Nanobody design against LptC: what each mutation did at the interface

The most distinctive residue of this site is an arginine, the only positive charge on a patch of the target that is otherwise dotted with acids and lined with isoleucines. The target is LptC, the periplasmic protein of the LPS export ABC transporter, here from a Myxococcales bacterium; it helps move lipopolysaccharide toward the outer membrane. The binder is a nanobody, a single antibody domain that makes contact mainly through three loops, CDR1, CDR2 and CDR3. Nothing here was measured: the structures are predictions, and each verdict on binding was computed from how a structure prediction model scored the interface.

Target sequence: MRRLLRPLPLLAFVLASGCIFQNVGSEEKLRDAVMGYNDETRWNRMDLAQQRVVPTRRGEFRLRHHRWGREFQIADMDILDVQVSGEDQENAISIVQIRWYDQRTMLIADTIVAQEWERVTGGYILVDEQVRDGNPTLLEIPENLRPGPDAEDEAEGESAADTEIEADA
Starting nanobody: EVQLLESGGGLVQPGGSLRLSCAASGRTSSIVFMAWFRQAPGKERELVSEILGSSVIIYADSVKGRFTISRDNSKNTLYLQMNSLKPEDTAVYYCNATTVRGGGLTDYWGQGTLVTVSS

A model of the two together, with the target as the first chain:
């Protein structure tokens, strides 16, 4: 299936690969990943959402989202921008505005997050998510859930994290 | 790597205007955020304005309505138009660019340009 990477005459290869790989697959896959992740977190489908997260960050993901759907209620999510970067579209950033409230206080808050994506076989995987503006409490790790001194060995998430999304090229 | 070179600072009277420029060079295709920060004497460095991605703009409350950030992608240059300047705007202004690299964000800083607002 590597129709674009055949050791063809340079001219023919350049023409074929340039036209075919320009946009269609990578942009669509990135949009699907960004939309899927944000829909899944918005509706508290965290088991699905974490499968889009790189395995080494799944523990942090769970701690940062522990209060979603409980103390924190998501009122709205807007994907404000999606940008690919790097020469081979290896990386991407999504900018998302989240309107939410703490149901204990009923105080409405806004948070803008940047989501960092990396290309893998079959799509994009989330490698980091950081608050860039607004109320940072949305993604803070609660003090009572912070890892203890001996928790380093337990960073690995469960099952699905270890395999499917991290395909080889 | 990314190199940033600021210009446009100087002495100006209250109510005046200045336009800062920041020319980016090097691996600029990896830049995903660009920003202006400032640091007044004895204070911590603070965000003035930021462009996230291509179109999301953030301003500090203290400068909203007076400052305008913009970016010319063809020149890899970030601008800050500063109007209605106040003595409180006196600071060294720093250009910041953030690049994405394999699982992480990396910040690059310019050397800064001094803005003094004084009678």

Residues are counted sequentially along each chain, not by an antibody numbering scheme. The target's arginine is Arg132. In the starting model it was paired with the binder's Glu50, of opposite charge, and touched by the binder's Phe33 and Leu52. Nearby, target residues Ile93 and Ile95 formed a greasy strip, with the acids Asp81, Glu116 and Asp133 around it. Each step below was tried on the working design, meaning the best one so far.

Step 1. The mutation was asparagine in place of Ser30, in CDR1. The serine had only grazed the target's Ser85. In silico the variant ranked level with the working design, which was kept. Asn30 formed a hydrogen bond to the backbone of the target's Gly86. One added polar contact at the rim was probably worth little.

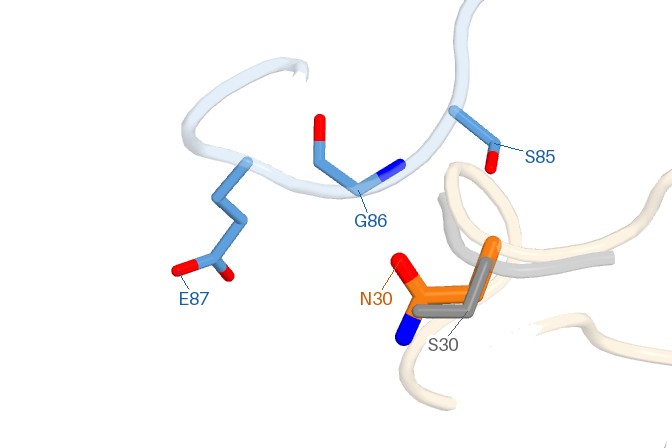
Asparagine in place of the binder's Ser30, with the target's Ser85, Gly86 and Glu87; the old side chain is gray, the new one orange and the target's residues blue. Here and below, any dashes link polar atoms that lie close in one sampled model; the text counts only contacts that most of the models share.

Step 2. Three mutations came together: leucine in place of Gly53 in CDR2, and, in CDR3, leucine in place of Val100 and arginine in place of Gly102. Gly53 had brushed the target's Asp81 and Gln83, Val100 had rested on Asn91 and Glu116, and Gly102 had skimmed Asn91 and Glu118. The modelled interface improved, and the triple variant became the working design. Leu53 now lay across the target's Asp81, Val82, Gln83, Ile93 and Ile95. Leu100 covered Ser85, Asn91, Ala92, Ile93 and Glu116, with a backbone hydrogen bond to Ser85. Arg102 formed a salt bridge with Glu90 and a backbone hydrogen bond to Asn91. The binder's Ile58 also reached Arg132, while Gly104 lost its backbone hydrogen bond to Glu116. More greasy contact and a matched charge both plausibly helped, but this step could not divide the credit.

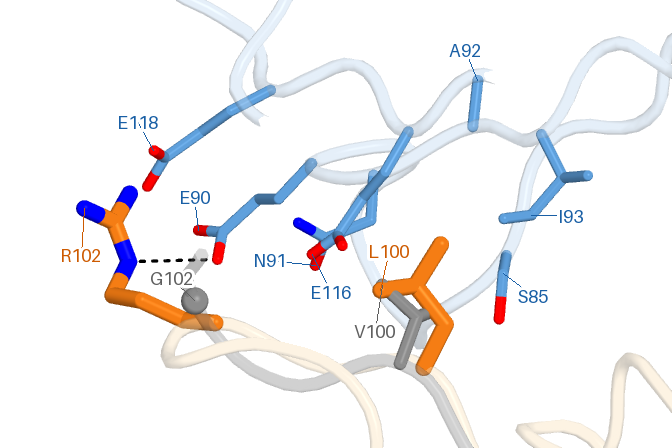
Leucine in place of the binder's Val100 and arginine in place of Gly102, near the target's Ser85, Glu90, Asn91, Ala92, Ile93, Glu116 and Glu118.

Step 3. Arginine was placed at position 54 in CDR2, in place of Ser54, which had bonded to the target's Asp81 through both its backbone and its side chain. The variant outperformed the working design in silico and replaced it. The backbone hydrogen bond to Asp81 remained, and Arg54 added a salt bridge to that acid and a hydrogen bond to the backbone of Val82. The gain probably came from setting a positive charge against a negative one.

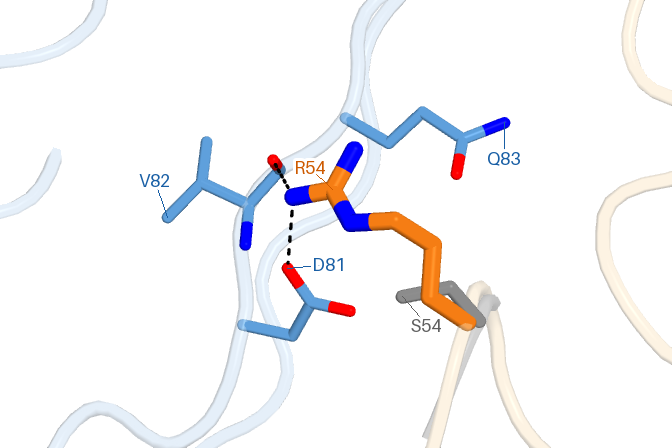
Arginine in place of the binder's Ser54, beside the target's Asp81, Val82 and Gln83.

Step 4. Next came asparagine in place of Leu53, the CDR2 residue lying over the target's Asp81, Val82, Gln83, Ile93 and Ile95. The variant ranked lower, so the working design stood. Asn53 kept most of those contacts, lost Val82, and gained a hydrogen bond to the backbone of Ile93. The binder's Ser30, Ile31 and Arg54 also picked up backbone hydrogen bonds, to Ser85, Gln83 and Gln83 respectively. These extra bonds evidently did not make up for the change, perhaps because a polar side chain suits the isoleucines less well than a greasy one.

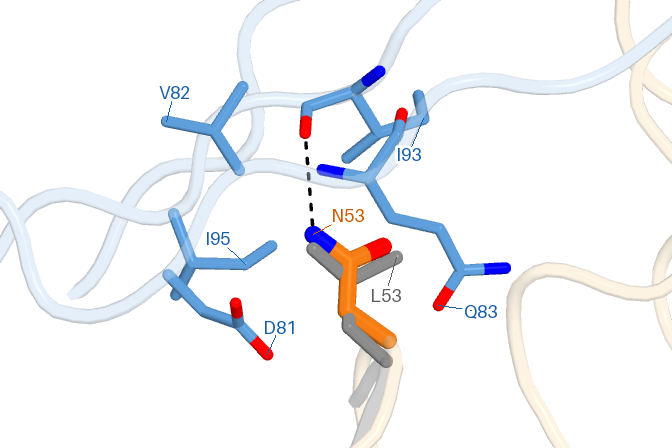
Asparagine in place of the binder's Leu53, over the target's Asp81, Val82, Gln83, Ile93 and Ile95.

Step 5. Tyrosine was tried in place of Arg54, which held the target's Asp81 by a salt bridge and a backbone hydrogen bond and also bonded to the backbone of Val82. The modelled interface deteriorated, and the mutation was dropped. Tyr54 kept the backbone bond to Asp81 and leaned on Gln83, while the binder's Ser55 gained a hydrogen bond to Asp81. Tyrosine carries no positive charge to answer the aspartate, which is the likely loss.

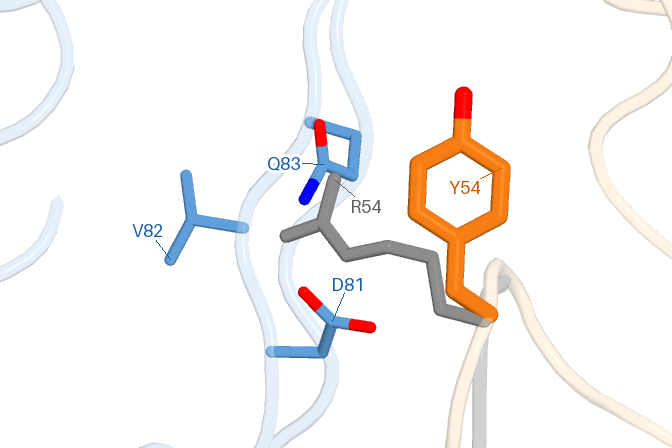
Tyrosine in place of the binder's Arg54, with the target's Asp81, Val82 and Gln83.

Step 6. In CDR3, isoleucine took the place of Leu105, which made only marginal contact with the target's Ile93 and Glu116. The variant underperformed in silico and was not carried forward. Ile105 actually sat more firmly against Glu116, so the contacts do not explain the drop.

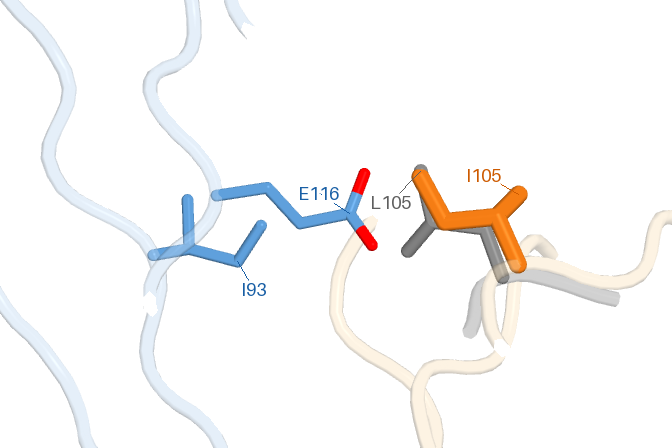
Isoleucine in place of the binder's Leu105, near the target's Ile93 and Glu116.

Step 7. Position 53 was changed again, this time to aspartate in place of Leu53, with its broad contact over Asp81, Val82, Gln83, Ile93 and Ile95 of the target. The variant ranked far lower, and the working design was unchanged. The model could no longer place the binder with confidence, so no new contacts can be read. A negative charge next to the target's Asp81 and on top of isoleucines is a likely cause.

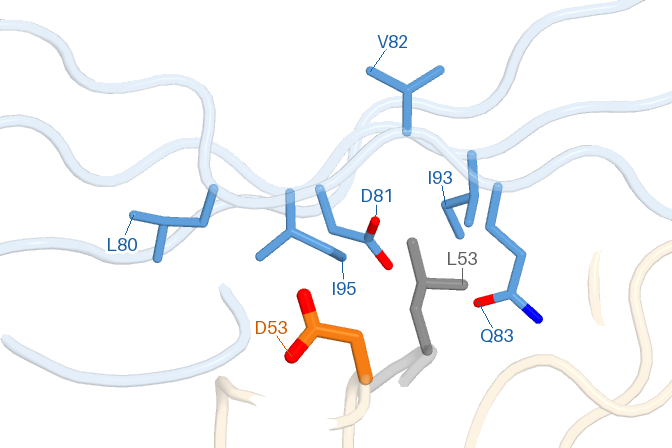
Aspartate in place of the binder's Leu53, with the target's Leu80, Asp81, Val82, Gln83, Ile93 and Ile95.

Step 8. Three mutations were combined: glutamate in place of Ser30, lysine in place of Leu100 and tyrosine in place of Leu105. Ser30 had grazed the target's Ser85; Leu100 had covered Ser85, Asn91, Ala92, Ile93 and Glu116 and held Ser85 by its backbone; Leu105 had lightly met Ile93 and Glu116. The modelled interface deteriorated badly, and the working design stayed. Glu30 found no lasting partner. Lys100 formed salt bridges with Glu116 and Glu118, bonded to Asn91 and still touched Ile93, but lost Ser85 and Ala92. Tyr105 lay against Ile93, Glu116 and Gln130 and bonded to Glu116, and Arg102 reached Glu118. Giving up a greasy residue at 100 may have cost more than the new charge pairs returned, though the three effects cannot be separated.

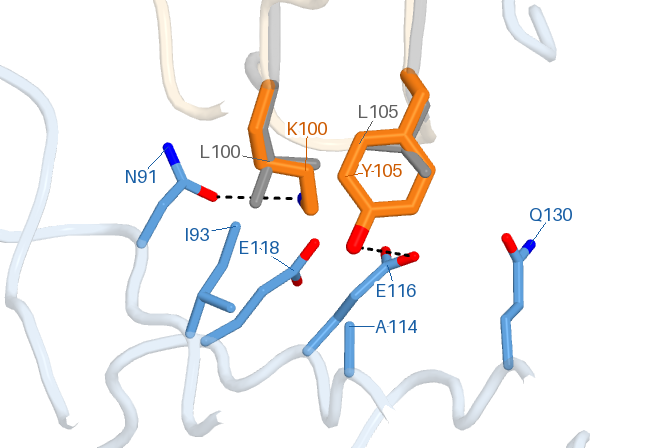
Lysine in place of the binder's Leu100 and tyrosine in place of Leu105, with the target's Asn91, Ile93, Ala114, Glu116, Glu118 and Gln130; the old binder is laid onto the new pose.

Step 9. Another trio followed: serine in place of Arg54, isoleucine in place of Val56 and arginine in place of Gly104. Arg54 had its salt bridge to the target's Asp81 and its bond to the backbone of Val82, Val56 sat on Leu80 and Ile95, and Gly104 only skimmed Glu116. The variant ranked far lower and was set aside. Ser54 merely brushed Asp81 and Gln83, Ile56 touched the same two residues as valine had, and Arg104 settled on nothing. Leu53 lost Val82, while Gly103 gained a backbone hydrogen bond to Asn91. Losing the charge at 54 is a plausible contributor, but the trio leaves each share open.

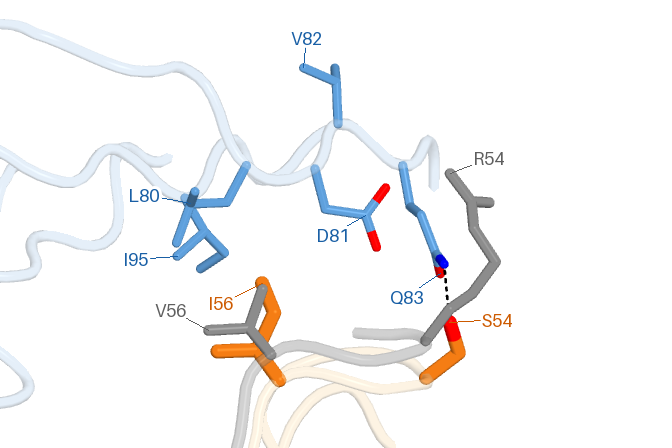
Serine in place of the binder's Arg54 and isoleucine in place of Val56, near the target's Leu80, Asp81, Val82, Gln83 and Ile95.

Step 10. Lysine was put in place of Leu105, still only a light neighbor of the target's Ile93 and Glu116. The variant ranked higher and became the working design. Lys105 formed salt bridges with Glu116 and Asp128, while Leu100 lost its side-chain contact with Ser85 but kept the backbone hydrogen bond. A positive charge facing two acids is the probable reason.

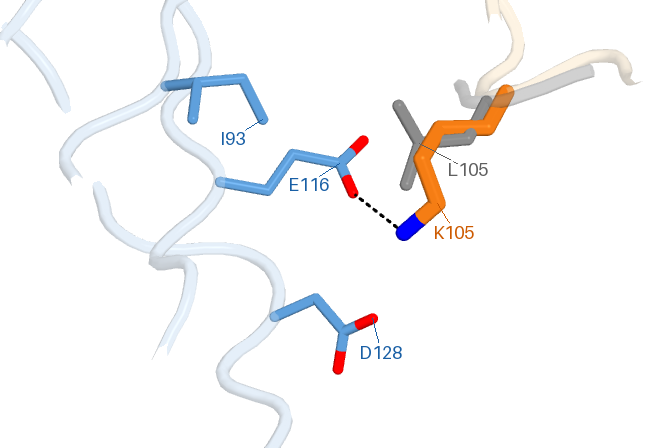
Lysine in place of the binder's Leu105, with the target's Ile93, Glu116 and Asp128.

Step 11. Serine replaced Arg102, which was paired with the target's Glu90 and held Asn91 through its backbone. The modelled interface deteriorated, and Arg102 was retained. Ser102 made only faint contact with both residues, although the neighboring Arg101 gained a backbone hydrogen bond to Asn91. The lost charge pairing with Glu90 probably accounts for some of the decline.

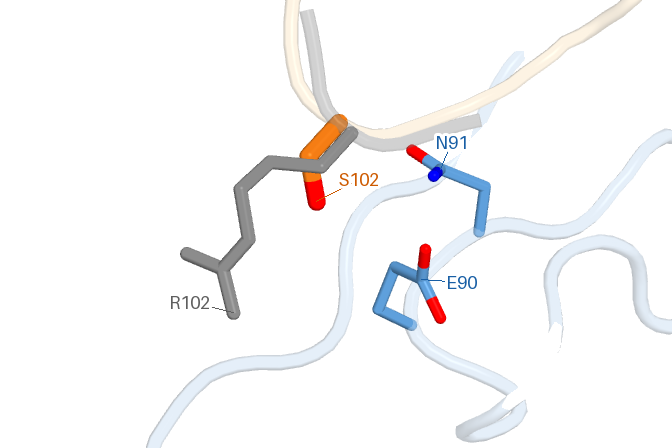
Serine in place of the binder's Arg102, beside the target's Glu90 and Asn91.

Step 12. In CDR1, tyrosine was tried in place of Ser29, which had no steady contact with the target. In silico the variant underperformed by a wide margin, leaving the working design as it was. Tyr29 did find a partner, lying against the target's Glu87 and hydrogen bonding to it. The contacts offer no explanation for so large a drop.

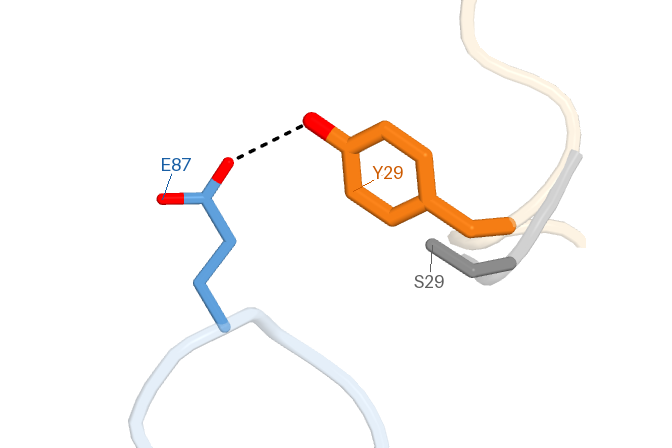
Tyrosine in place of the binder's Ser29, with the target's Glu87.

Step 13. Phenylalanine took the place of Leu53, which still spanned the target's Asp81, Val82, Gln83, Ile93 and Ile95. The variant ranked far lower and was rejected. Again the model gave no trustworthy placement, so there are no contacts to compare. Phenylalanine is greasy too, so its larger, rigid ring may simply have fitted poorly.

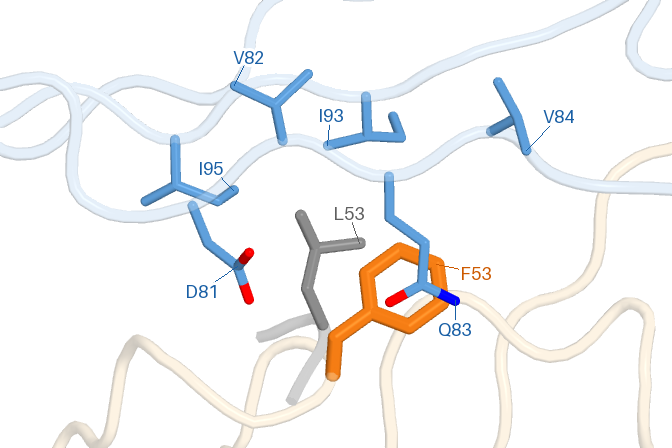
Phenylalanine in place of the binder's Leu53, laid onto the earlier design's pose, with the target's Asp81, Val82, Gln83, Val84, Ile93 and Ile95.

Step 14. Leucine replaced Ile31 in CDR1, a residue with no steady target contact in the working design. The modelled interface deteriorated sharply, and isoleucine was kept. Leu31 touched nothing steadily either, but the whole pose shifted, and Leu100 lost its backbone hydrogen bond to the target's Ser85 and its contact with Glu116. Position 31 may matter for the shape of the loop, though the contacts do not show how.

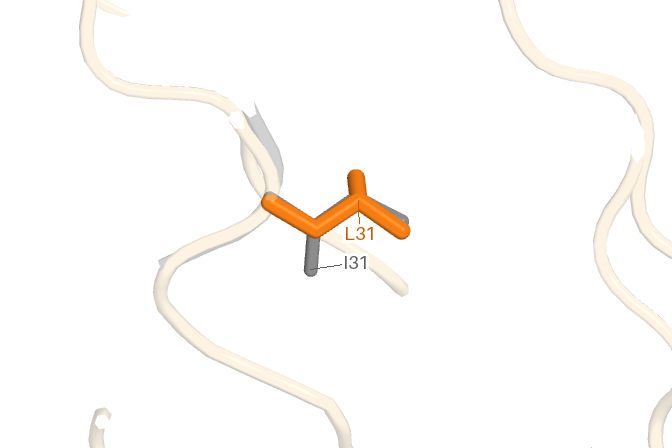
Leucine in place of the binder's Ile31, with the old binder laid onto the new pose; no target residue lies close enough to be drawn.

Step 15. Phenylalanine was placed at position 52 in CDR2, in place of Leu52, which lay against the target's Ile95 and Arg132. The variant ranked far lower, and the working design held. Phe52 touched the same two residues, but the binder's Ile58 lost its contact with Arg132. The bulkier ring may have crowded its surroundings.

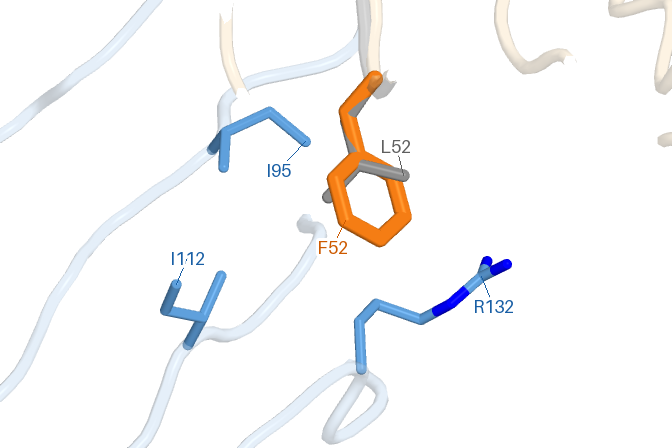
Phenylalanine in place of the binder's Leu52, near the target's Ile95, Ile112 and Arg132.

Step 16. Arginine was swapped in for Lys105, which bridged the target's Glu116 and Asp128. The two versions were practically tied in silico, so lysine stayed. Arg105 kept both salt bridges, lay against Glu116 and added a hydrogen bond to Gln130. Either residue supplies the positive charge, which probably matters most here.

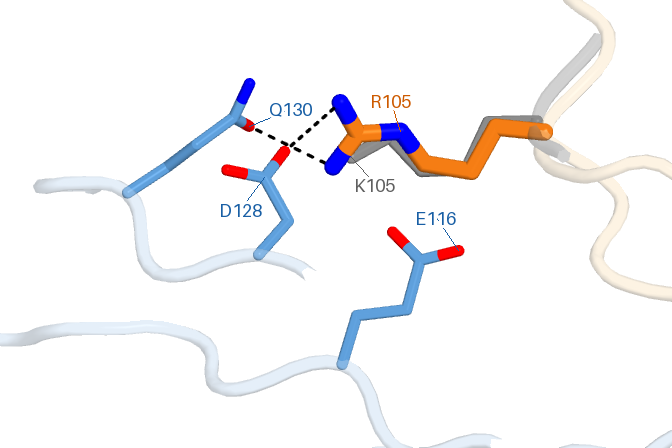
Arginine in place of the binder's Lys105, with the target's Glu116, Asp128 and Gln130.

Step 17. Valine was returned to position 100 in place of Leu100, which lay over the target's Asn91, Ala92, Ile93 and Glu116 and held Ser85 through its backbone. The variant ranked far lower, and leucine remained. The pose shifted, and Val100 touched only Glu116. Valine's shorter side chain probably could not cover the same surface.

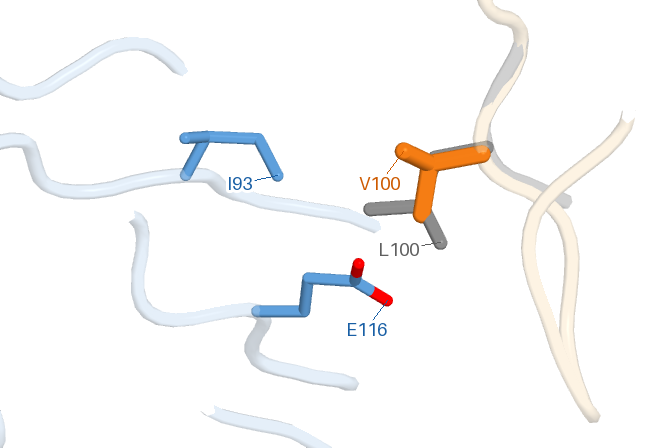
Valine in place of the binder's Leu100, with the target's Ile93 and Glu116; the old binder is laid onto the new pose.

The best design overall was the one set at step 10. It differs from the start by Leu53, Arg54, Leu100, Arg102 and Lys105, and it ranked far higher in silico, with a confidently predicted interface.

Final nanobody: EVQLLESGGGLVQPGGSLRLSCAASGRTSSIVFMAWFRQAPGKERELVSEILLRSVIIYADSVKGRFTISRDNSKNTLYLQMNSLKPEDTAVYYCNATTLRRGGKTDYWGQGTLVTVSS

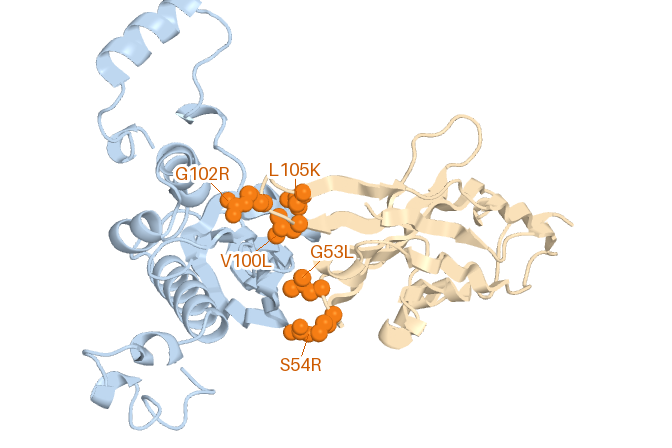
The whole final complex, with the target in pale blue, the binder in pale orange and the side chains that differ from the start as orange spheres.

What this target wants from a binder, as far as the predictions go, is a greasy center ringed by well-placed positive charges. Positions 53 and 100 carry the center, over the target's Ile93 and its neighbors, and both favor leucine. At 53, asparagine, aspartate and phenylalanine all ranked lower, so neither polarity nor an aromatic ring is advisable there. At 100, valine alone was much worse; lysine also fared badly, but only in company with other mutations.

Around that center, the predictions favor arginine at 54 facing Asp81, arginine at 102 facing Glu90, and lysine or arginine at 105 facing Glu116 and Asp128. Tyrosine at 54, serine at 102 and isoleucine at 105 all ranked lower. Extra charge is no remedy by itself, since the arginine tried at 104 found no partner, though it was never tested alone. Glu50 is the exception in sign, a negative residue suited to the target's Arg132; it was never varied, so its value is inferred from its contact only.

Leu52 and Ile31 are best left alone, because even a swap for another greasy residue was predicted to be costly. Position 29 did not tolerate tyrosine, and asparagine at 30 made no real difference. The broader lesson is that a new contact is not the same as a better interface: several variants gained hydrogen bonds and still ranked lower.